# Nanobody design against a cyanobacterial Hfq-related protein

The target is an Hfq-related domain-containing protein from Cyanophyceae.

Target sequence: MSEFNTDLPSIRKVQGYTKDKNSVEIKLLTNDLLLGTIIWQDPNCICLQDPNNLQILIWRHSIAFIRPK

Starting nanobody, numbered sequentially along the chain: QVQLQESGGGLVQAGGSLRLSCAASGGTISDLNMAWFRQAPGKAREFAAGISGLDGSTDYEDSVKGRFTISRDNAKNTMYLQMNSLKPEDTAVYYCAARFRTRFFPLSSEKSYYYWGKGTQVTVSS

Computed backbone of the complex, before any changes:
Amino acid sequence: MSEFNTDLPSIRKVQGYTKDKNSVEIKLLTNDLLLGTIIWQDPNCICLQDPNNLQILIWRHSIAFIRPK
Amino acid sequence: QVQLQESGGGLVQAGGSLRLSCAASGGTISDLNMAWFRQAPGKAREFAAGISGLDGSTDYEDSVKGRFTISRDNAKNTMYLQMNSLKPEDTAVYYCAARFRTRFFPLSSEKSYYYWGKGTQVTVSS
Repeated sequence: MSEFNTDLPSIRKVQGYTKDKNSVEIKLLTNDLLLGTIIWQDPNCICLQDPNNLQILIWRHSIAFIRPK
Repeated sequence: QVQLQESGGGLVQAGGSLRLSCAASGGTISDLNMAWFRQAPGKAREFAAGISGLDGSTDYEDSVKGRFTISRDNAKNTMYLQMNSLKPEDTAVYYCAARFRTRFFPLSSEKSYYYWGKGTQVTVSS
């Protein structure tokens, strides 16, 4: 199991979104598009909370991009 | 933020037709899954029709299938519901709903939608 390297710029950017409670748009490789706030992350996953407070667990490898709204 | 405004409701005789419109602002409808829900007096709000922003696929509640057609015009940023062969049972407030496009929830899942219009009344007389 590889170590979760929190010094990576990508991980720090996601940490910033979580800390600042930014509303983000997440596009998946399947062309799905999601809206919400990132409430936590771990080595493999990002947890997104949508505007109705529904939580969506997203595996990192499925993500094309994350951008702020 | 996406805002939705319905129009086209009214009074129509049974057997008649209406076309509802839902104009979107603050977002592009090709990024959205959109749906029509309806609520008859004293009843829970129910799904009528939906359209996917991913591939344009549609879904319909069984009682309206074959009579209602959902569509959209991306240039006008507007979704439509063509309602033909109207019945008194179709009398309801019709709501336009939207969320970002995803396959995680069925088009019929009311709780998955987070942008809502104020509704437009459709009344079908016998």

All structures and outcomes here are model predictions rather than experimental results.

Round 1. F100L changes a CDR3 residue of the binder that packs against target Glu25, Leu33, Leu34 and Leu35. The predicted effect on binding is favorable, and F100L enters the baseline. Leu100 keeps the same partners, although binder Arg103 loses its hydrogen bond to the side chain of target Thr30. The contacts do not explain the gain, but they suggest that this leucine-rich stretch of strand can be covered without an aromatic ring.

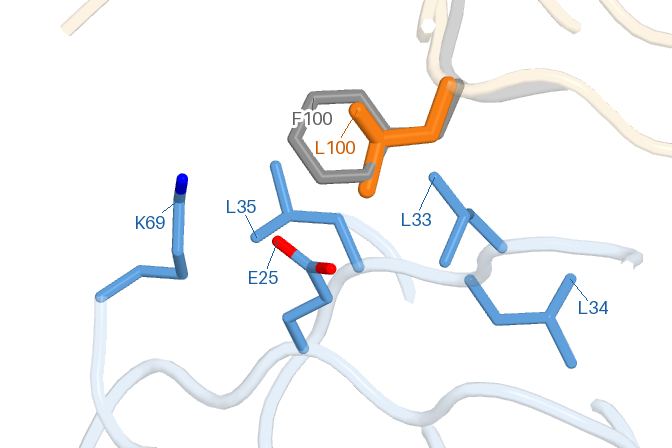
F100L beside target Glu25, Leu33, Leu34 and Leu35, with the old side chain gray, the new one orange and target residues blue. Each close-up shows one of several predicted models, with close polar atoms joined by dashes; some don't hold up in repeat predictions, and the text doesn't count them.

Round 2. Y113F removes the hydroxyl from a CDR3 tyrosine whose backbone hydrogen-bonds to target Asn52. Predicted binding is probably indistinguishable from the baseline, so Tyr113 stays. Phe113 makes the same bond, as one would expect for a main-chain interaction, and the hydroxyl appears to contribute little.

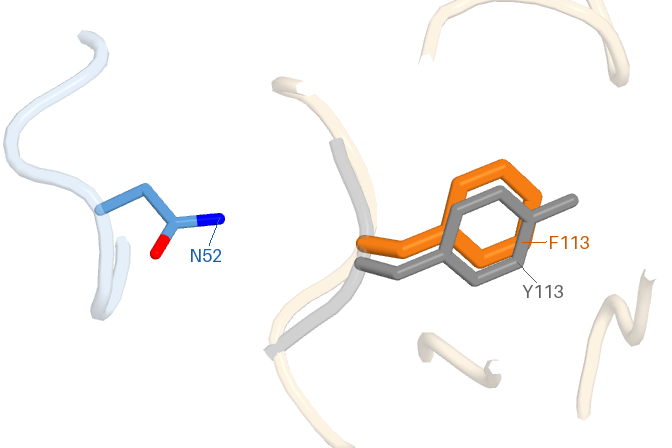
Y113F with target Asn52.

Round 3. L54M/R101F alters two loops. Binder Leu54, in CDR2, rests on target Asn31. Binder Arg101, in CDR3, hydrogen-bonds to the side chain and backbone of Asn31, packs on Leu33 and pairs backbone to backbone with it, and lies near the like-charged Lys27. The modelled interface is plausibly less stable, and the pair is dropped.

Met54 still meets Asn31. Phe101 keeps the backbone pairing and lies against target Asn31 and Asp32, but the hydrogen bonds to Asn31 are gone. Binder Asp31 also leaves target Leu33, and binder Leu100 leaves Leu34. The lost hydrogen bonds are a likely cause, though the two substitutions cannot be separated here.

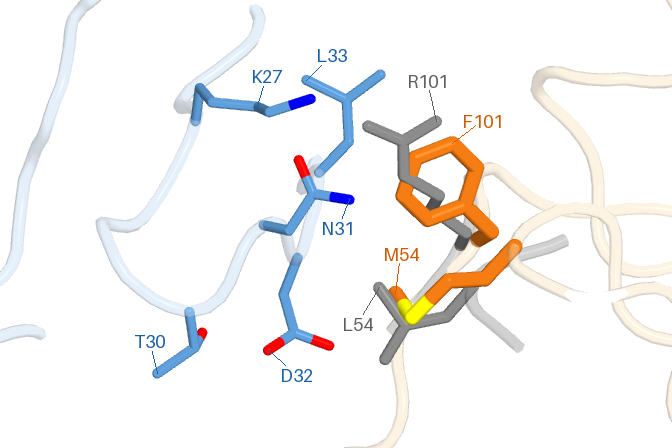
L54M/R101F with target Lys27, Thr30, Asn31, Asp32 and Leu33.

Round 4. T102V replaces a hydroxyl with a methyl in a CDR3 residue that packs on target Asp32 and Leu34. The predicted effect is unfavorable for binding, and Thr102 stays. Valine keeps both contacts, while binder Phe104 loses touch with target Leu28. The two side chains are similar in shape, so polarity may be what matters: in some models, including that of the starting design, Thr102 hydrogen-bonds to Asp32, which valine's side chain cannot do.

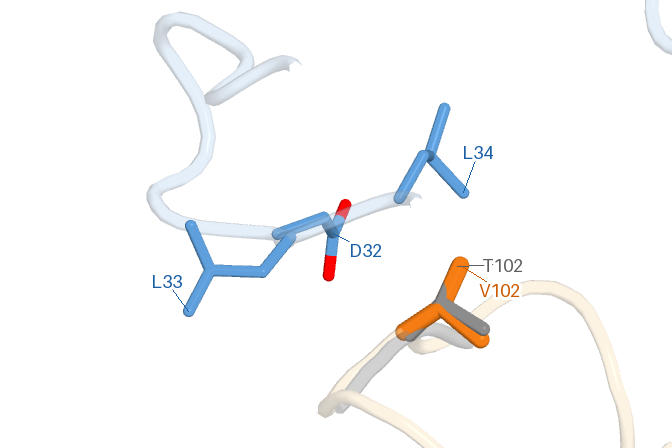
T102V with target Asp32, Leu33 and Leu34.

Round 5. Y114F removes the hydroxyl from a CDR3 ring that packs against target Leu35 and Pro51. The prediction flags it as probably looser than the baseline, which keeps Tyr114. Phe114 has the same packing partners, so the contacts offer no explanation. The hydroxyl seems useful here despite having no evident partner on the target.

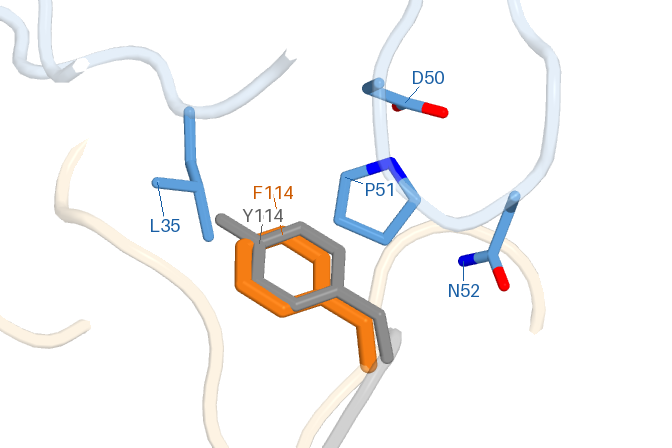
Y114F with target Leu35, Asp50, Pro51 and Asn52.

Round 6. S112T adds a methyl to a CDR3 serine that only grazes target Asn52 and Leu54. The modelled interface is plausibly as stable as before, and Ser112 is retained. Threonine is just as marginal a neighbor of those residues, which suggests that a small change at this edge has little to gain or disturb.

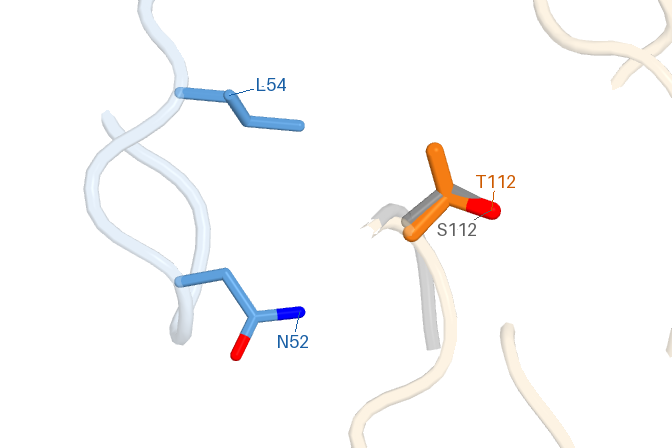
S112T with target Asn52 and Leu54.

Round 7. Y113S puts a small polar side chain on the binder residue whose backbone bonds to target Asn52. The predicted effect on binding is strongly unfavorable, and Tyr113 stays. The model can no longer place the nanobody with confidence, so there are no new contacts to read. Since phenylalanine is tolerated and serine is not, the ring may support the shape of CDR3. A residue that meets the target through its backbone can still depend on its side chain.

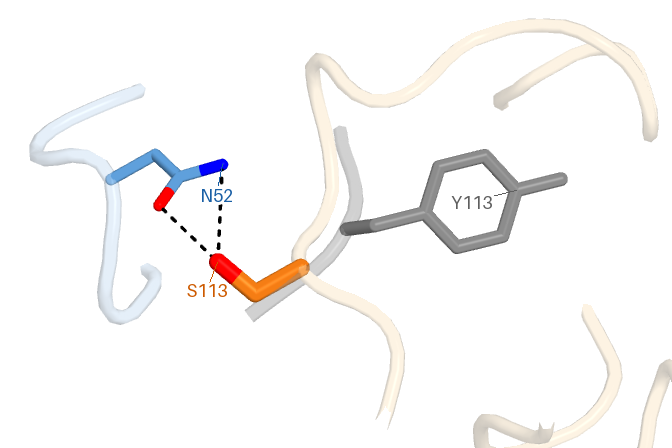
Y113S with target Asn52.

Round 8. F104L shrinks a CDR3 side chain that packs on target Leu28, Leu34 and Ile56. The variant is predicted to be probably tighter than the baseline, and F104L is carried forward alongside F100L. Leu104 keeps Leu34 and Ile56 but no longer reaches Leu28. A branched aliphatic side chain may settle against these residues more comfortably than a rigid ring, making fit more valuable than reach.

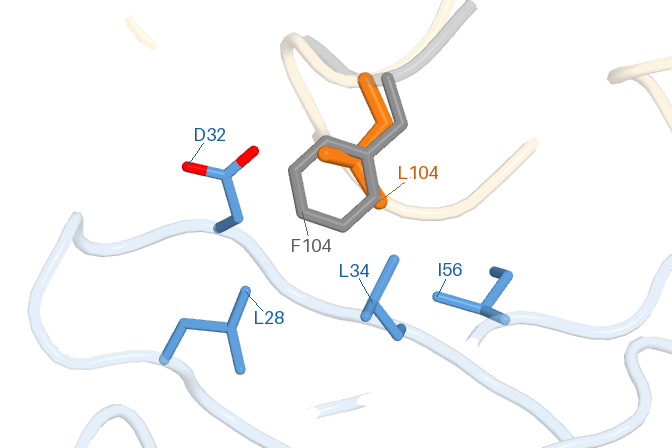
F104L with target Leu28, Asp32, Leu34 and Ile56.

Round 9. R101Y replaces the binder arginine that hydrogen-bonds to target Asn31, lies along Leu33 and sits near Lys27. The computed interface is plausibly less stable, so Arg101 remains. Like Phe101 in round 3, tyrosine packs on Asn31 and Asp32 and preserves the backbone pairing with Leu33, but forfeits the bonds to Asn31. Binder Asp31 again loses target Leu33. With position 54 untouched this time, the cost belongs to position 101, where arginine's contacts appear to outweigh any repulsion from Lys27.

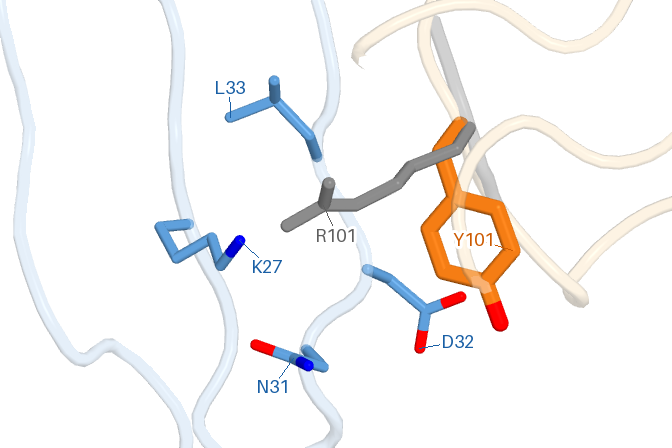
R101Y with target Lys27, Asn31, Asp32 and Leu33.

Round 10. T102Y enlarges the binder threonine that, in the current baseline, hydrogen-bonds to target Asp32 and packs on Asp32 and Leu34. Its predicted effect is unfavorable for binding, and it is not adopted. Tyr102 keeps the packing without the hydrogen bond. Binder Leu54 gains a contact with target Asp32, while binder Leu104 loses Leu34. Together with valine's result, this suggests that the position needs a hydroxyl held close to the backbone, within easy reach of the carboxylate.

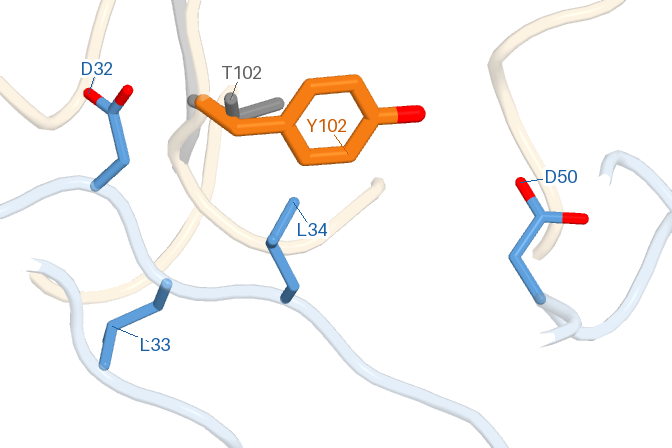
T102Y with target Asp32, Leu33, Leu34 and Asp50.

Round 11. R103T/L104F changes adjacent CDR3 residues. Binder Arg103 hydrogen-bonds to the backbone of target Thr30 and holds Asp32 through both a salt bridge and its own backbone, while Leu104 packs on Leu34 and Ile56. The pair is flagged as probably looser in the prediction, and the baseline stands.

Thr103 keeps the backbone bond and adds a side-chain hydrogen bond to Asp32, but gives up the salt bridge and the Thr30 bond. Phe104 regains target Leu28. Reversing round 8 could account for the decline by itself, so the cost of R103T is uncertain.

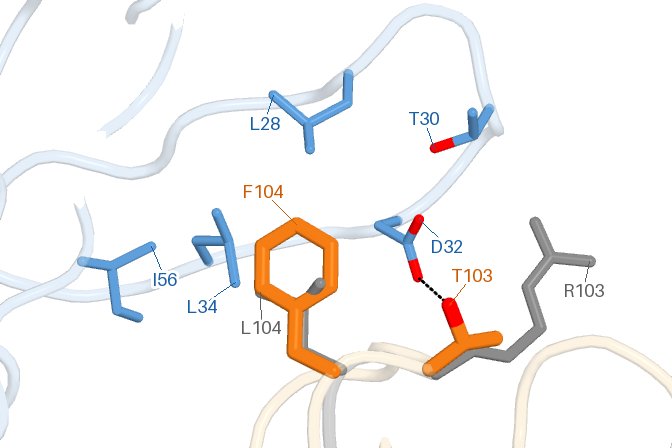
R103T/L104F with target Leu28, Thr30, Asp32, Leu34 and Ile56.

Round 12. S112I/Y114D replaces the binder serine that brushes target Asn52 and Leu54, and the tyrosine that lies on Leu35 and Pro51. The interface is predicted to be much less stable, and neither substitution is kept. No reliable binding arrangement emerges. Aspartate would put a charge against a nonpolar surface, near target Asp50, which makes it the likelier cause, although Ile112 may contribute.

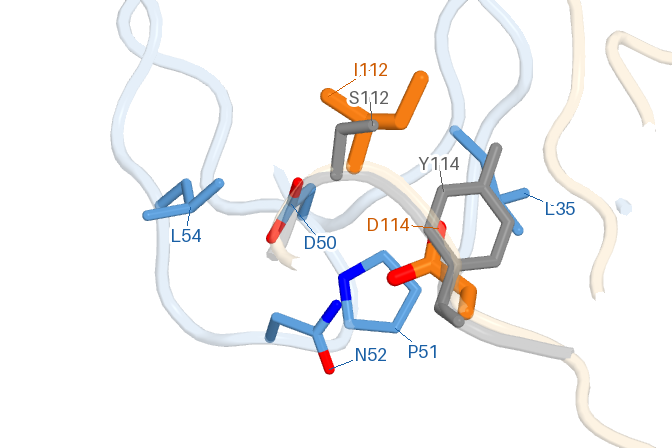
S112I/Y114D laid onto the earlier design's pose, with target Leu35, Asp50, Pro51, Asn52 and Leu54.

Round 13. L100F/F105Y restores the ring at binder position 100, where leucine meets target Glu25 and Leu33 through Leu35, and adds a hydroxyl to CDR3 Phe105, which packs on target Leu54. The predicted effect is neutral for binding, leaving the baseline unchanged. Both new residues keep their predecessors' contacts. Undoing round 1 might be expected to cost something, so either Tyr105 compensates or leucine's advantage is small in this background.

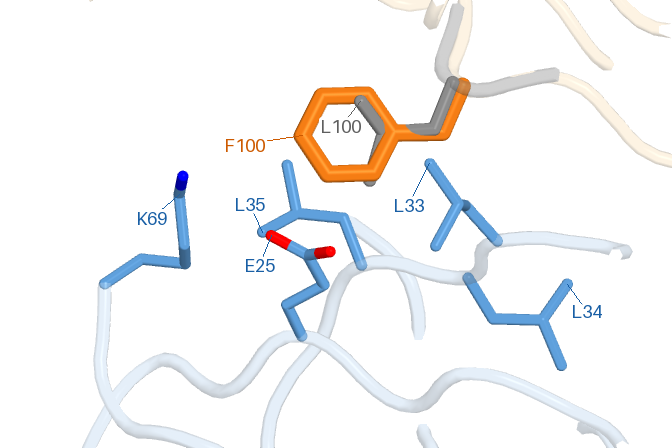
L100F with target Glu25, Leu33, Leu34 and Leu35.

Round 14. L54Q makes a polar residue of the CDR2 leucine that rests on target Asn31. Predicted binding is probably no different from the baseline, and the leucine stays. Gln54 only skims target Thr30, Asn31 and Asp32. Loosening this contact has no clear cost, which suggests that leucine contributes little here.

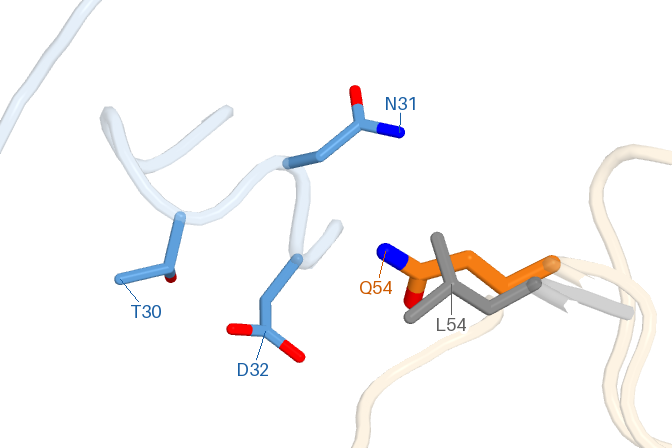
L54Q with target Thr30, Asn31 and Asp32.

Round 15. L100D introduces a carboxylate where the binder packs on target Glu25, Leu33, Leu34 and Leu35. The modelled interface is plausibly far less stable, and Leu100 is retained. The prediction yields no trustworthy placement of the binder. Aspartate would probably be partly buried among leucines and repelled by Glu25, problems that neither leucine nor phenylalanine faces.

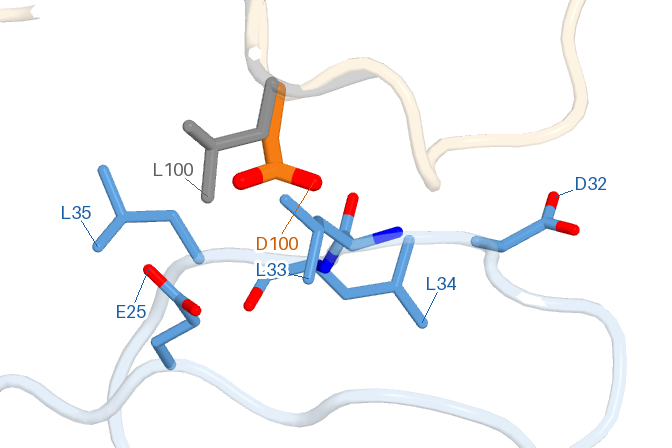
L100D laid onto the earlier design's pose, with target Glu25, Asp32, Leu33, Leu34 and Leu35.

Round 16. N33D/L54F changes binder Asn33, a CDR1 residue with no consistent target contact, and binder Leu54, which rests on target Asn31. The predicted effect is favorable for binding, and both substitutions join the baseline. Asp33 likewise has no steady partner on the target, while Phe54 spreads across Asn31 and Asp32.

Meanwhile, binder Thr102 loses target Leu34, and Arg103 loses both its bond to the Thr30 backbone and its salt bridge with Asp32. The broader packing of Phe54 may explain the gain, but an indirect effect of Asp33 is also possible, and neither is tested alone.

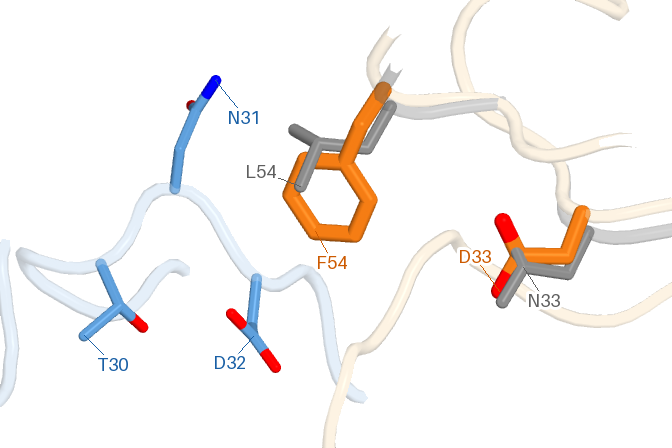
N33D/L54F with target Thr30, Asn31 and Asp32.

Round 17. F105Y, now on its own, adds a hydroxyl to the binder ring that packs on target Leu54. The prediction marks it as probably indistinguishable from the baseline, so Phe105 stays. Tyr105 keeps the same contact, suggesting that the shared ring does the work. This also makes compensation by Tyr105 a less likely reading of round 13.

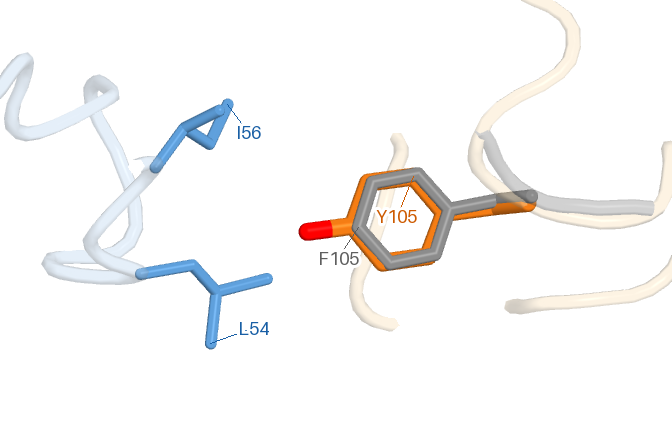
F105Y with target Leu54 and Ile56.

The best design overall carries N33D/L54F/F100L/F104L. It is predicted to bind far better than the starting nanobody, and its interface is modelled with confidence.

Final sequence: QVQLQESGGGLVQAGGSLRLSCAASGGTISDLDMAWFRQAPGKAREFAAGISGFDGSTDYEDSVKGRFTISRDNAKNTMYLQMNSLKPEDTAVYYCAARLRTRLFPLSSEKSYYYWGKGTQVTVSS

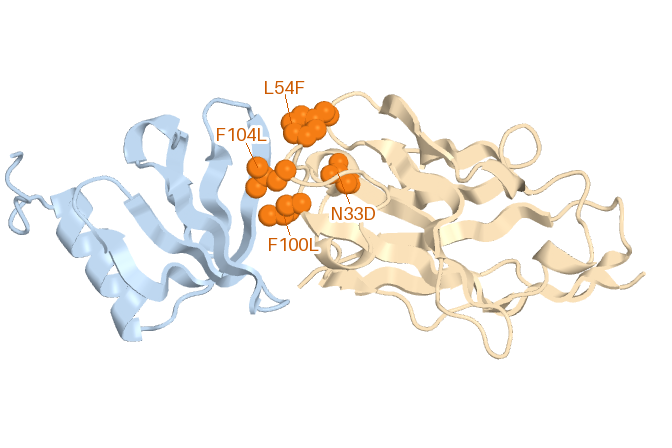
The final complex, with the target pale blue, the binder pale orange and the side chains that differ from the start shown as orange spheres.

The predictions favor a binder whose CDR3 runs along the target strand from Asn31 to Leu35, with nonpolar side chains on either side of a polar center. Binder position 100 needs a hydrophobic residue against target Leu33 through Leu35, with leucine at least as good as phenylalanine. Position 104 favors leucine against Leu34 and Ile56. Between them, Arg101 supplies hydrogen bonds to target Asn31 and backbone pairing with Leu33, and Thr102 offers a compact hydroxyl to Asp32. Position 103 bonds to Asp32 through its backbone, and its salt bridge appears dispensable.

Further along CDR3, either phenylalanine or tyrosine at 105 covers target Leu54. The backbones of binder Lys111 and Tyr113 hold target Asn52, with an aromatic ring favored at 113, and position 114 prefers tyrosine over target Leu35 and Pro51. Outside CDR3, binder Asp31 rests on target Leu33, and Phe54 over target Asn31 and Asp32 is favored in combination with binder Asp33.

The predictions argue most strongly against aspartate at 100, serine at 113 and the pairing of Ile112 with Asp114. They also disfavor aromatic replacements for Arg101, valine or tyrosine at 102, and removal of the Tyr114 hydroxyl.